# Exploring nanobody substitutions against ribonuclease HI

The target is ribonuclease HI from Oscillospiraceae, possibly one domain of the protein: MNAKAYVDGSYNAATRVYGAGAVLFLGGDDKPILLSQSGNHPAFVNSRNVAGEVMAAILVIEACKRIPGLGELTIYYDYAGIECWANGNWRANTILSREYREAVRSLPFKISFRKVKAHSGDLNNEKADRLAKEACGL

The starting nanobody, numbered sequentially along its chain, is: QVQLVESGGGLVQPGGSLRLSCVASGFTSILASMNWFRQAPGKEREFVAGVDIFGTKTYYADSVKGRFTVSRDDAKNTVYLQMNSLKPEDTGVYYCKRYEFVSSRDLWGQGTQVTVSS

All structures and effects on binding described here come from computation, not from measurement.

## 1. What happens when the binder's Phe54 changes to Tyr?

Phe54, in CDR2, rests against the target's Met55, Ile58 and Leu59. The substitution is predicted to weaken binding, and the candidate has no reliable pose. Tyrosine adds a hydroxyl, which may be costly to bury among these nonpolar side chains.

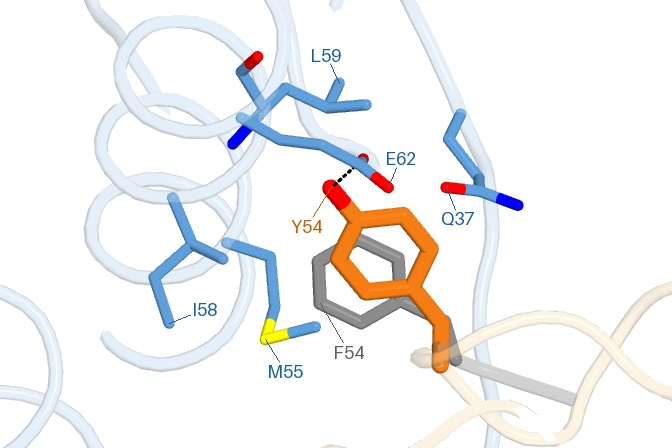
Phe54 to Tyr near the target's Met55, Ile58 and Leu59, with the old side chain gray, the new one orange and target residues blue. In every panel, a dashed line is a polar contact in that particular model; the text goes by what most predictions agree on, which may be fewer bonds.

## 2. What does Ser33 to Glu do in CDR1?

The binder's Ser33 has no consistent contact with the target. Glutamate here gives a poorer predicted binder whose placement is uncertain. The contacts do not explain this loss.

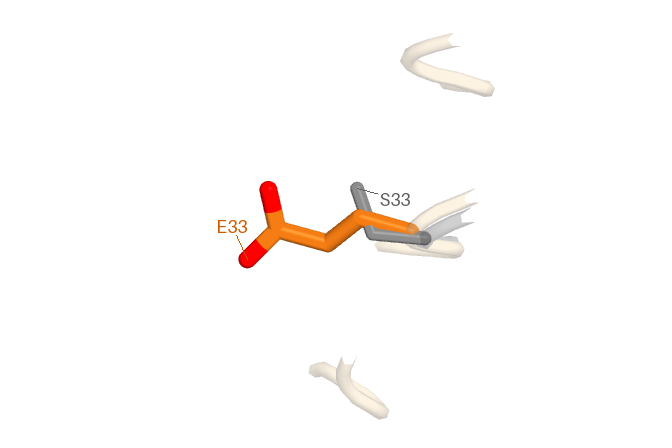
Ser33 to Glu, with no target residue close enough to be drawn.

## 3. How does Thr56 to Asn affect CDR2?

The binder's Thr56 hydrogen-bonds to Gln37 and the backbone of Ser38, on a target strand. The result is a predicted loss, with no dependable model of the complex. Asparagine is also polar, but its amide may not reproduce the geometry of threonine's short hydroxyl side chain.

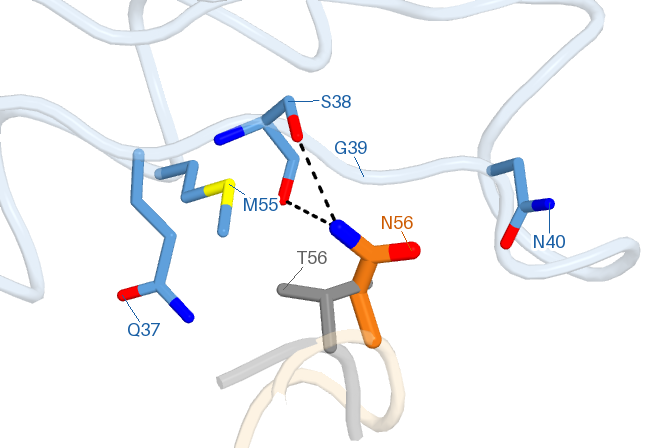
Thr56 to Asn beside the target's Gln37, Ser38 and Gly39.

## 4. What follows from changing Ser29 to Ile?

Ser29, in CDR1, donates a hydrogen bond to Glu99 on a target helix. Predicted binding weakens sharply, and the pose becomes uncertain. Isoleucine cannot supply that side-chain bond and probably leaves the carboxylate facing hydrocarbon.

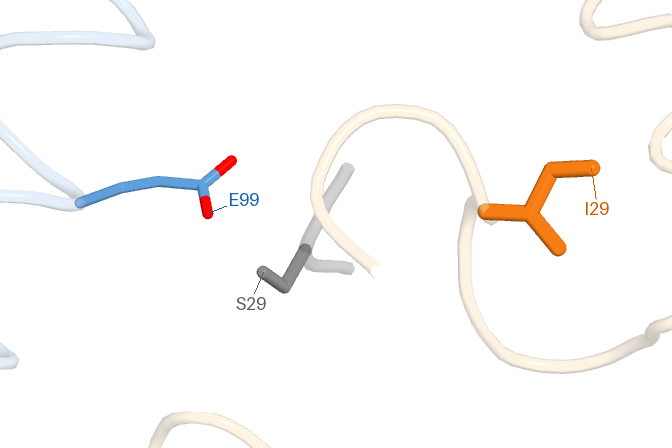
Ser29 to Ile near the target's Glu99, overlaid on the parent's pose.

## 5. What if Ile53 changes to Tyr?

This CDR2 isoleucine lies against the target's Glu62. The candidate is a poorer predicted binder and cannot be placed with confidence. Tyrosine could in principle hydrogen-bond to glutamate, but its ring may fit the space less well.

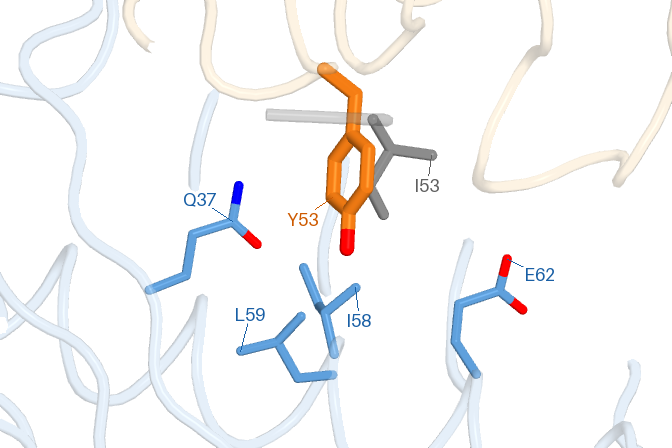
Ile53 to Tyr near the target's Ile58, Leu59 and Glu62.

## 6. How do Ser29 to Ala and Leu31 to Pro act together?

Both CDR1 residues hydrogen-bond to the target's Glu99, Leu31 through its backbone. Leu31 also packs against that glutamate and the target's Phe44. The pair brings a large predicted loss and no trustworthy pose. Alanine lacks a hydroxyl and proline lacks a backbone NH, so two donors disappear, though neither substitution can be blamed individually.

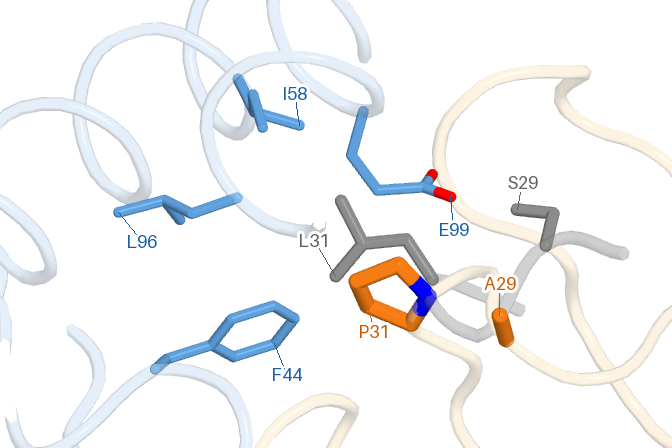
Ser29 to Ala and Leu31 to Pro near the target's Phe44 and Glu99.

## 7. What comes of combining Ile53 to Val with Tyr99 to Leu?

Both binder residues touch the target's Glu62, and Tyr99, in CDR3, hydrogen-bonds to it and to the target's Lys65. Together the substitutions are predicted to weaken binding, leaving the arrangement unresolved. Losing the tyrosine hydroxyl could matter, as could reduced packing at position 53.

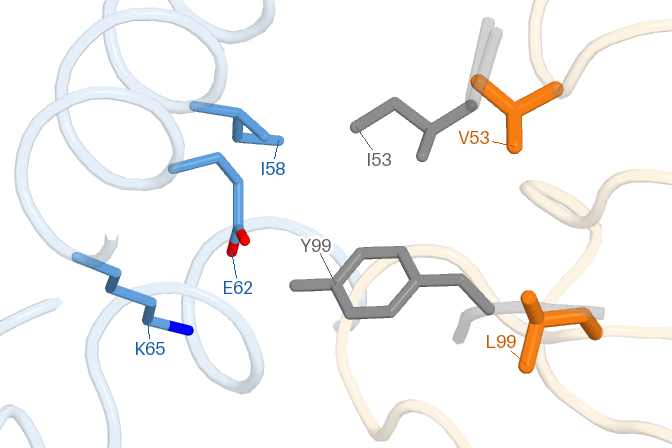
Ile53 to Val and Tyr99 to Leu near the target's Glu62 and Lys65.

## 8. What is the effect of Phe54 to Asp?

The parent sequence, still the starting nanobody, sets Phe54 against the target's Met55, Ile58 and Leu59. Aspartate produces a predicted loss without a convincing pose. Taken with the tyrosine result, this suggests that the patch prefers a wholly nonpolar partner.

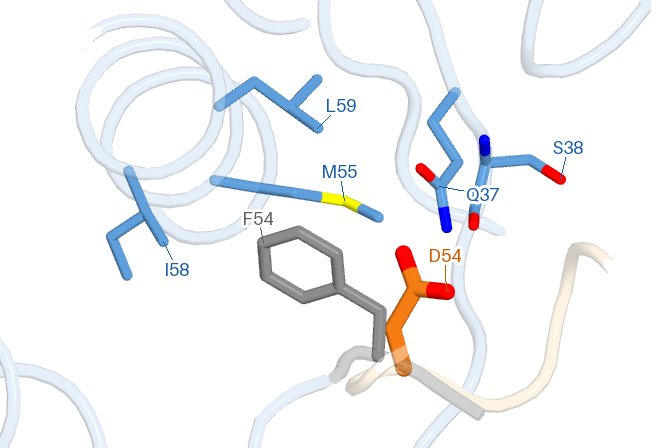
Phe54 to Asp near the target's Met55, Ile58 and Leu59, overlaid on the parent's pose.

## 9. How does the binder respond to Ser29 to Asp?

This substitution replaces the hydroxyl that bonds to the target's Glu99. It is predicted to weaken binding greatly, and no clear pose emerges. Like isoleucine and alanine, charged aspartate has no side-chain donor, and it probably repels the glutamate too.

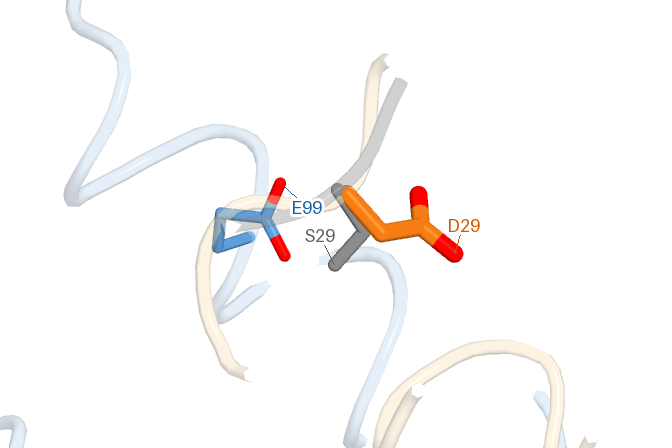
Ser29 to Asp beside the target's Glu99.

## 10. What does Phe101 to Ile mean for CDR3?

The binder's Phe101 contacts the target's Ile58, Ile61, Glu62 and Ala103, while its backbone hydrogen-bonds to the target's Lys65. The candidate is a poorer predicted binder with an uncertain orientation. Isoleucine is hydrophobic too, but may cover this helical surface less well than a flat ring.

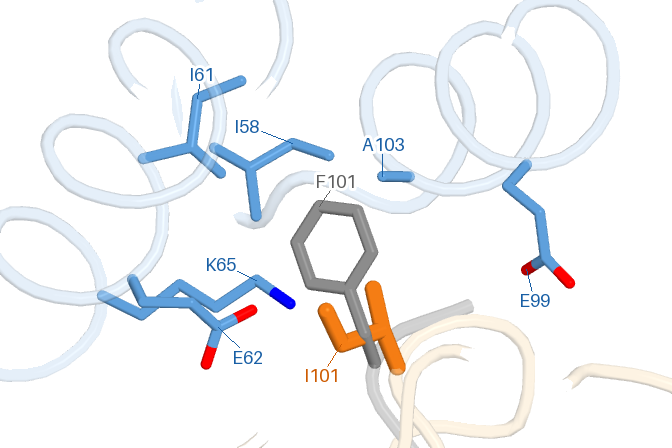
Phe101 to Ile among the target's Ile58, Ile61, Glu62 and Ala103.

## 11. What happens with Thr56 to His?

The binder's threonine bonds to the target's Gln37 and Ser38. A large predicted loss follows, and the complex cannot be modelled reliably. Histidine is bulkier than asparagine and fares worse, suggesting limited room beside the strand.

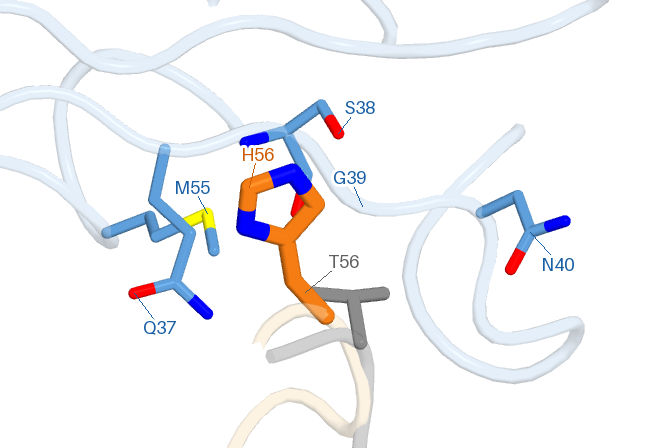
Thr56 to His near the target's Gln37 and Ser38, overlaid on the parent's pose.

## 12. What changes with Gly55 to Val?

Gly55, in CDR2, makes no lasting target contact. Valine is predicted to strengthen binding greatly, and this candidate becomes the parent sequence.

Val55 packs against the target's Gln37 and Ser38. The binder's Phe54 backbone now hydrogen-bonds to target Tyr18, its Thr56 forms a backbone-to-backbone bond with target Ser38, and its Leu31 reaches target Ile58. The binder's Asp52 and Thr56 lose their bonds to Gln37, and its Tyr99 stops packing against Glu62. Valine probably fills empty space and steadies the loop against the strand.

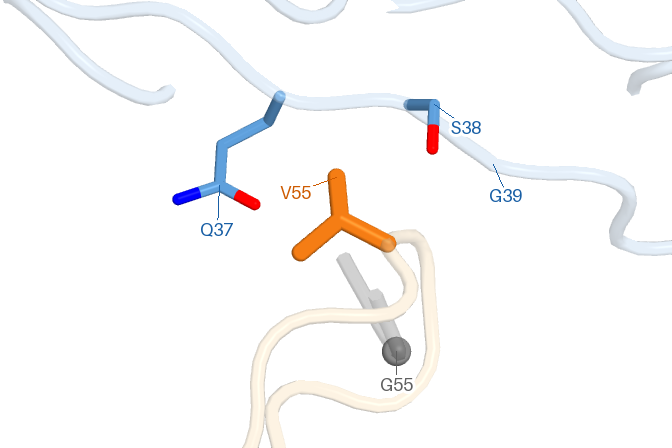
Gly55 to Val beside the target's Gln37, Ser38 and Gly39, with the old binder overlaid on the new pose.

## 13. What do Val55 to Gly and Lys57 to Ile do as a pair?

Both CDR2 residues touch the target's Gln37, and Val55 also touches its Ser38. The combination is predicted to weaken binding. Ile57 still meets Gln37, but Gly55 has no stable contact. The binder's Phe54 loses its bond to target Tyr18, and its Thr56 loses bonds to target Ser38, although Asp52 and Phe101 of the binder gain contacts. Given the previous candidate, removing valine is the likely cause; isoleucine's own effect is unknown.

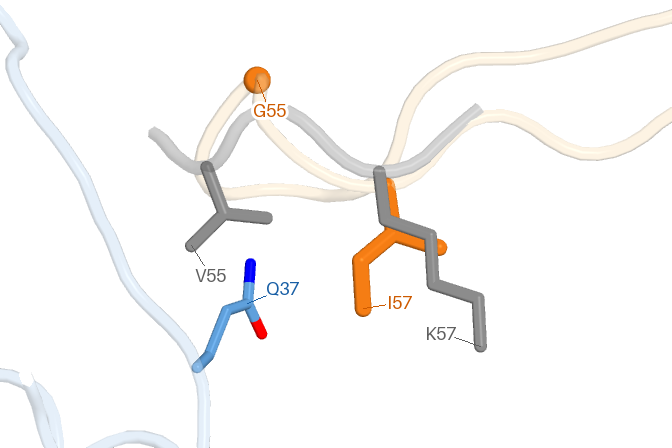
Val55 to Gly and Lys57 to Ile near the target's Gln37, with the old binder overlaid on the new pose.

## 14. How does Phe101 to Arg play out?

The binder's Phe101 now packs against the target's Ile58 and Glu62, with its backbone bonded to the target's Lys65. Arginine makes a much poorer predicted binder, lacking a credible pose. Although it could pair with glutamate, this result and the isoleucine one suggest that the site favors an aromatic ring.

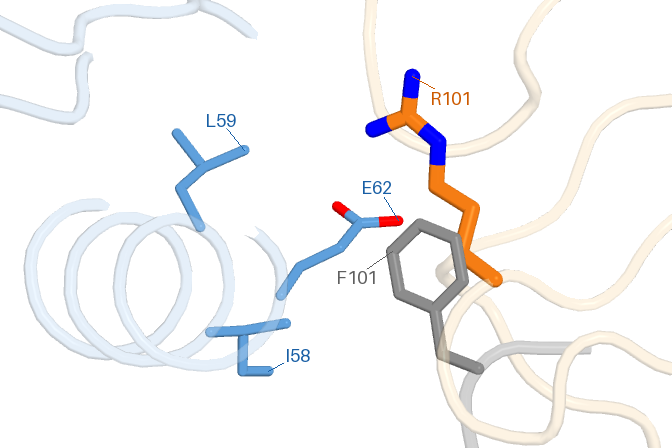
Phe101 to Arg near the target's Ile58, Leu59 and Glu62.

## 15. Does Lys57 to Arg make a difference?

The binder's Lys57 leans on the target's Gln37. The substitution yields a predicted gain and is carried forward. Arg57 keeps that contact and the binder's Val55 now reaches target Met55, while its Thr56 gives up side-chain bonds to target Ser38. The flat guanidinium group may sit better against glutamine, but the contacts do not settle the reason.

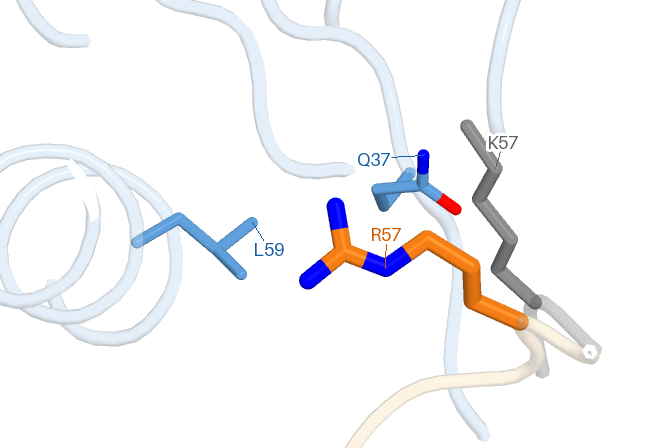
Lys57 to Arg near the target's Gln37 and Leu59.

## 16. What results from Leu31 to Ser with Tyr99 to Phe?

The binder's Leu31 packs against the target's Phe44, Ile58 and Glu99, whereas its Tyr99 only grazes the target's Glu62 and Arg66. The predicted loss is large, and the binding mode is unclear. Serine gives up nonpolar packing and phenylalanine removes a hydroxyl; either could contribute.

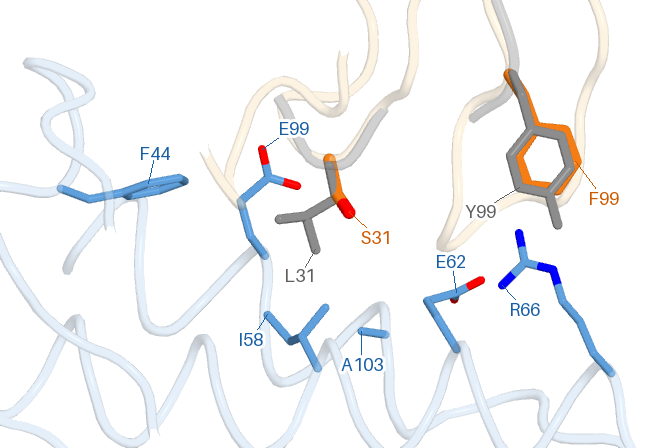
Leu31 to Ser and Tyr99 to Phe near the target's Phe44, Ile58, Glu62 and Glu99, overlaid on the parent's pose.

## 17. How do Leu31 to Val and Val102 to Ala fare together?

The binder's Leu31 touches the target's Phe44, Ile58 and Glu99, and its Val102, in CDR3, touches the target's Glu102 and Ala103. This candidate is a better predicted binder and becomes the parent sequence. Val31 retains contact with Ile58 and Glu99, and the binder's Ala102 with Glu102. Smaller nonpolar side chains may let the loops settle more comfortably, but the contacts alone do not explain the gain, and neither substitution is tested separately.

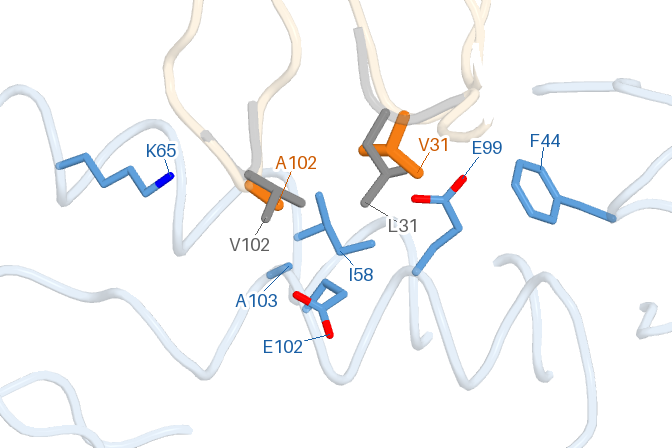
Leu31 to Val and Val102 to Ala near the target's Ile58, Glu99, Glu102 and Ala103.

## 18. What is the outcome of Arg57 to Lys with Tyr99 to Ala?

The binder's Arg57 rests on the target's Gln37, and its Tyr99 here packs against and hydrogen-bonds to the target's Glu62. Predicted binding becomes much weaker. Lys57 still touches Gln37, but Ala99 makes no regular contact. The binder's Phe54 also loses target Ile58, and its Val55 loses target Met55 and Leu59. Undoing the earlier arginine gain probably contributes, and removing tyrosine may add to the loss.

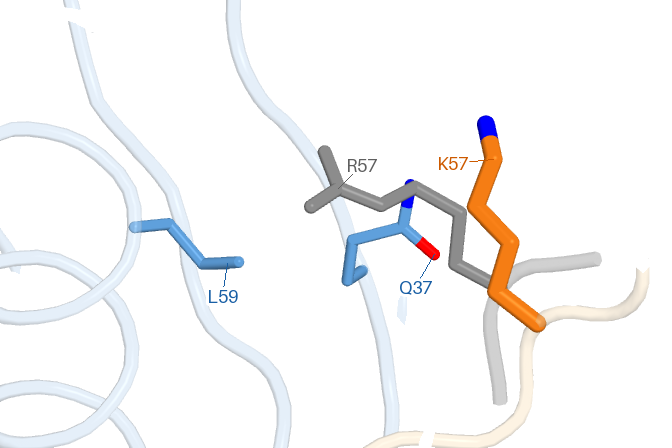
Arg57 to Lys near the target's Gln37 and Leu59.

## What does this target want from a binder?

The best design is candidate 17, which carries Leu31 to Val, Gly55 to Val, Lys57 to Arg and Val102 to Ala. It is a far better predicted binder than the start, with a confidently modelled interface.

Its sequence is: QVQLVESGGGLVQPGGSLRLSCVASGFTSIVASMNWFRQAPGKEREFVAGVDIFVTRTYYADSVKGRFTVSRDDAKNTVYLQMNSLKPEDTGVYYCKRYEFASSRDLWGQGTQVTVSS

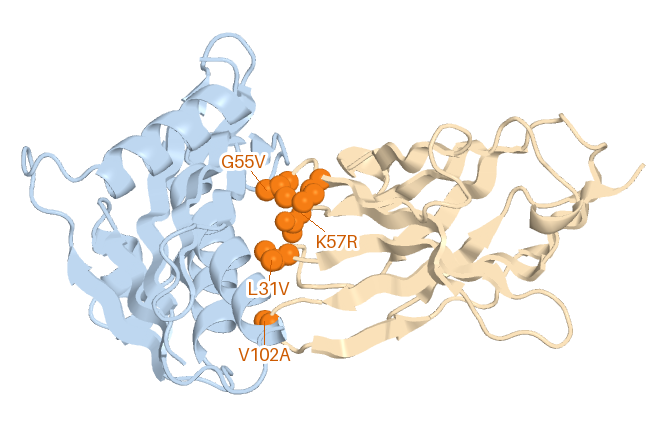
The final complex, with the target pale blue, the binder pale orange and side chains that differ from the start as orange spheres.

The predictions favor nonpolar CDR2 side chains over the target's Met55, Ile58 and Leu59: phenylalanine at binder position 54 and, in the largest gain, valine at 55. Along the target's Gln37 and Ser38, they favor a compact hydrogen-bonding threonine at binder position 56 and arginine at 57.

The target's Glu99 appears to want hydrogen-bond donors, supplied by the binder's Ser29 and the backbone of its Ile30. The target's Glu62 is met by the binder's aromatic Phe101 and Tyr99, although the tyrosine is never varied alone. Small nonpolar residues at binder positions 31 and 102 are favored as a pair.

The predictions argue against losing the hydroxyl at binder position 29, adding polarity at 54, enlarging 56, returning 55 to glycine or giving up the ring at 101. Glutamate at 33 and tyrosine at 53 are also disfavored.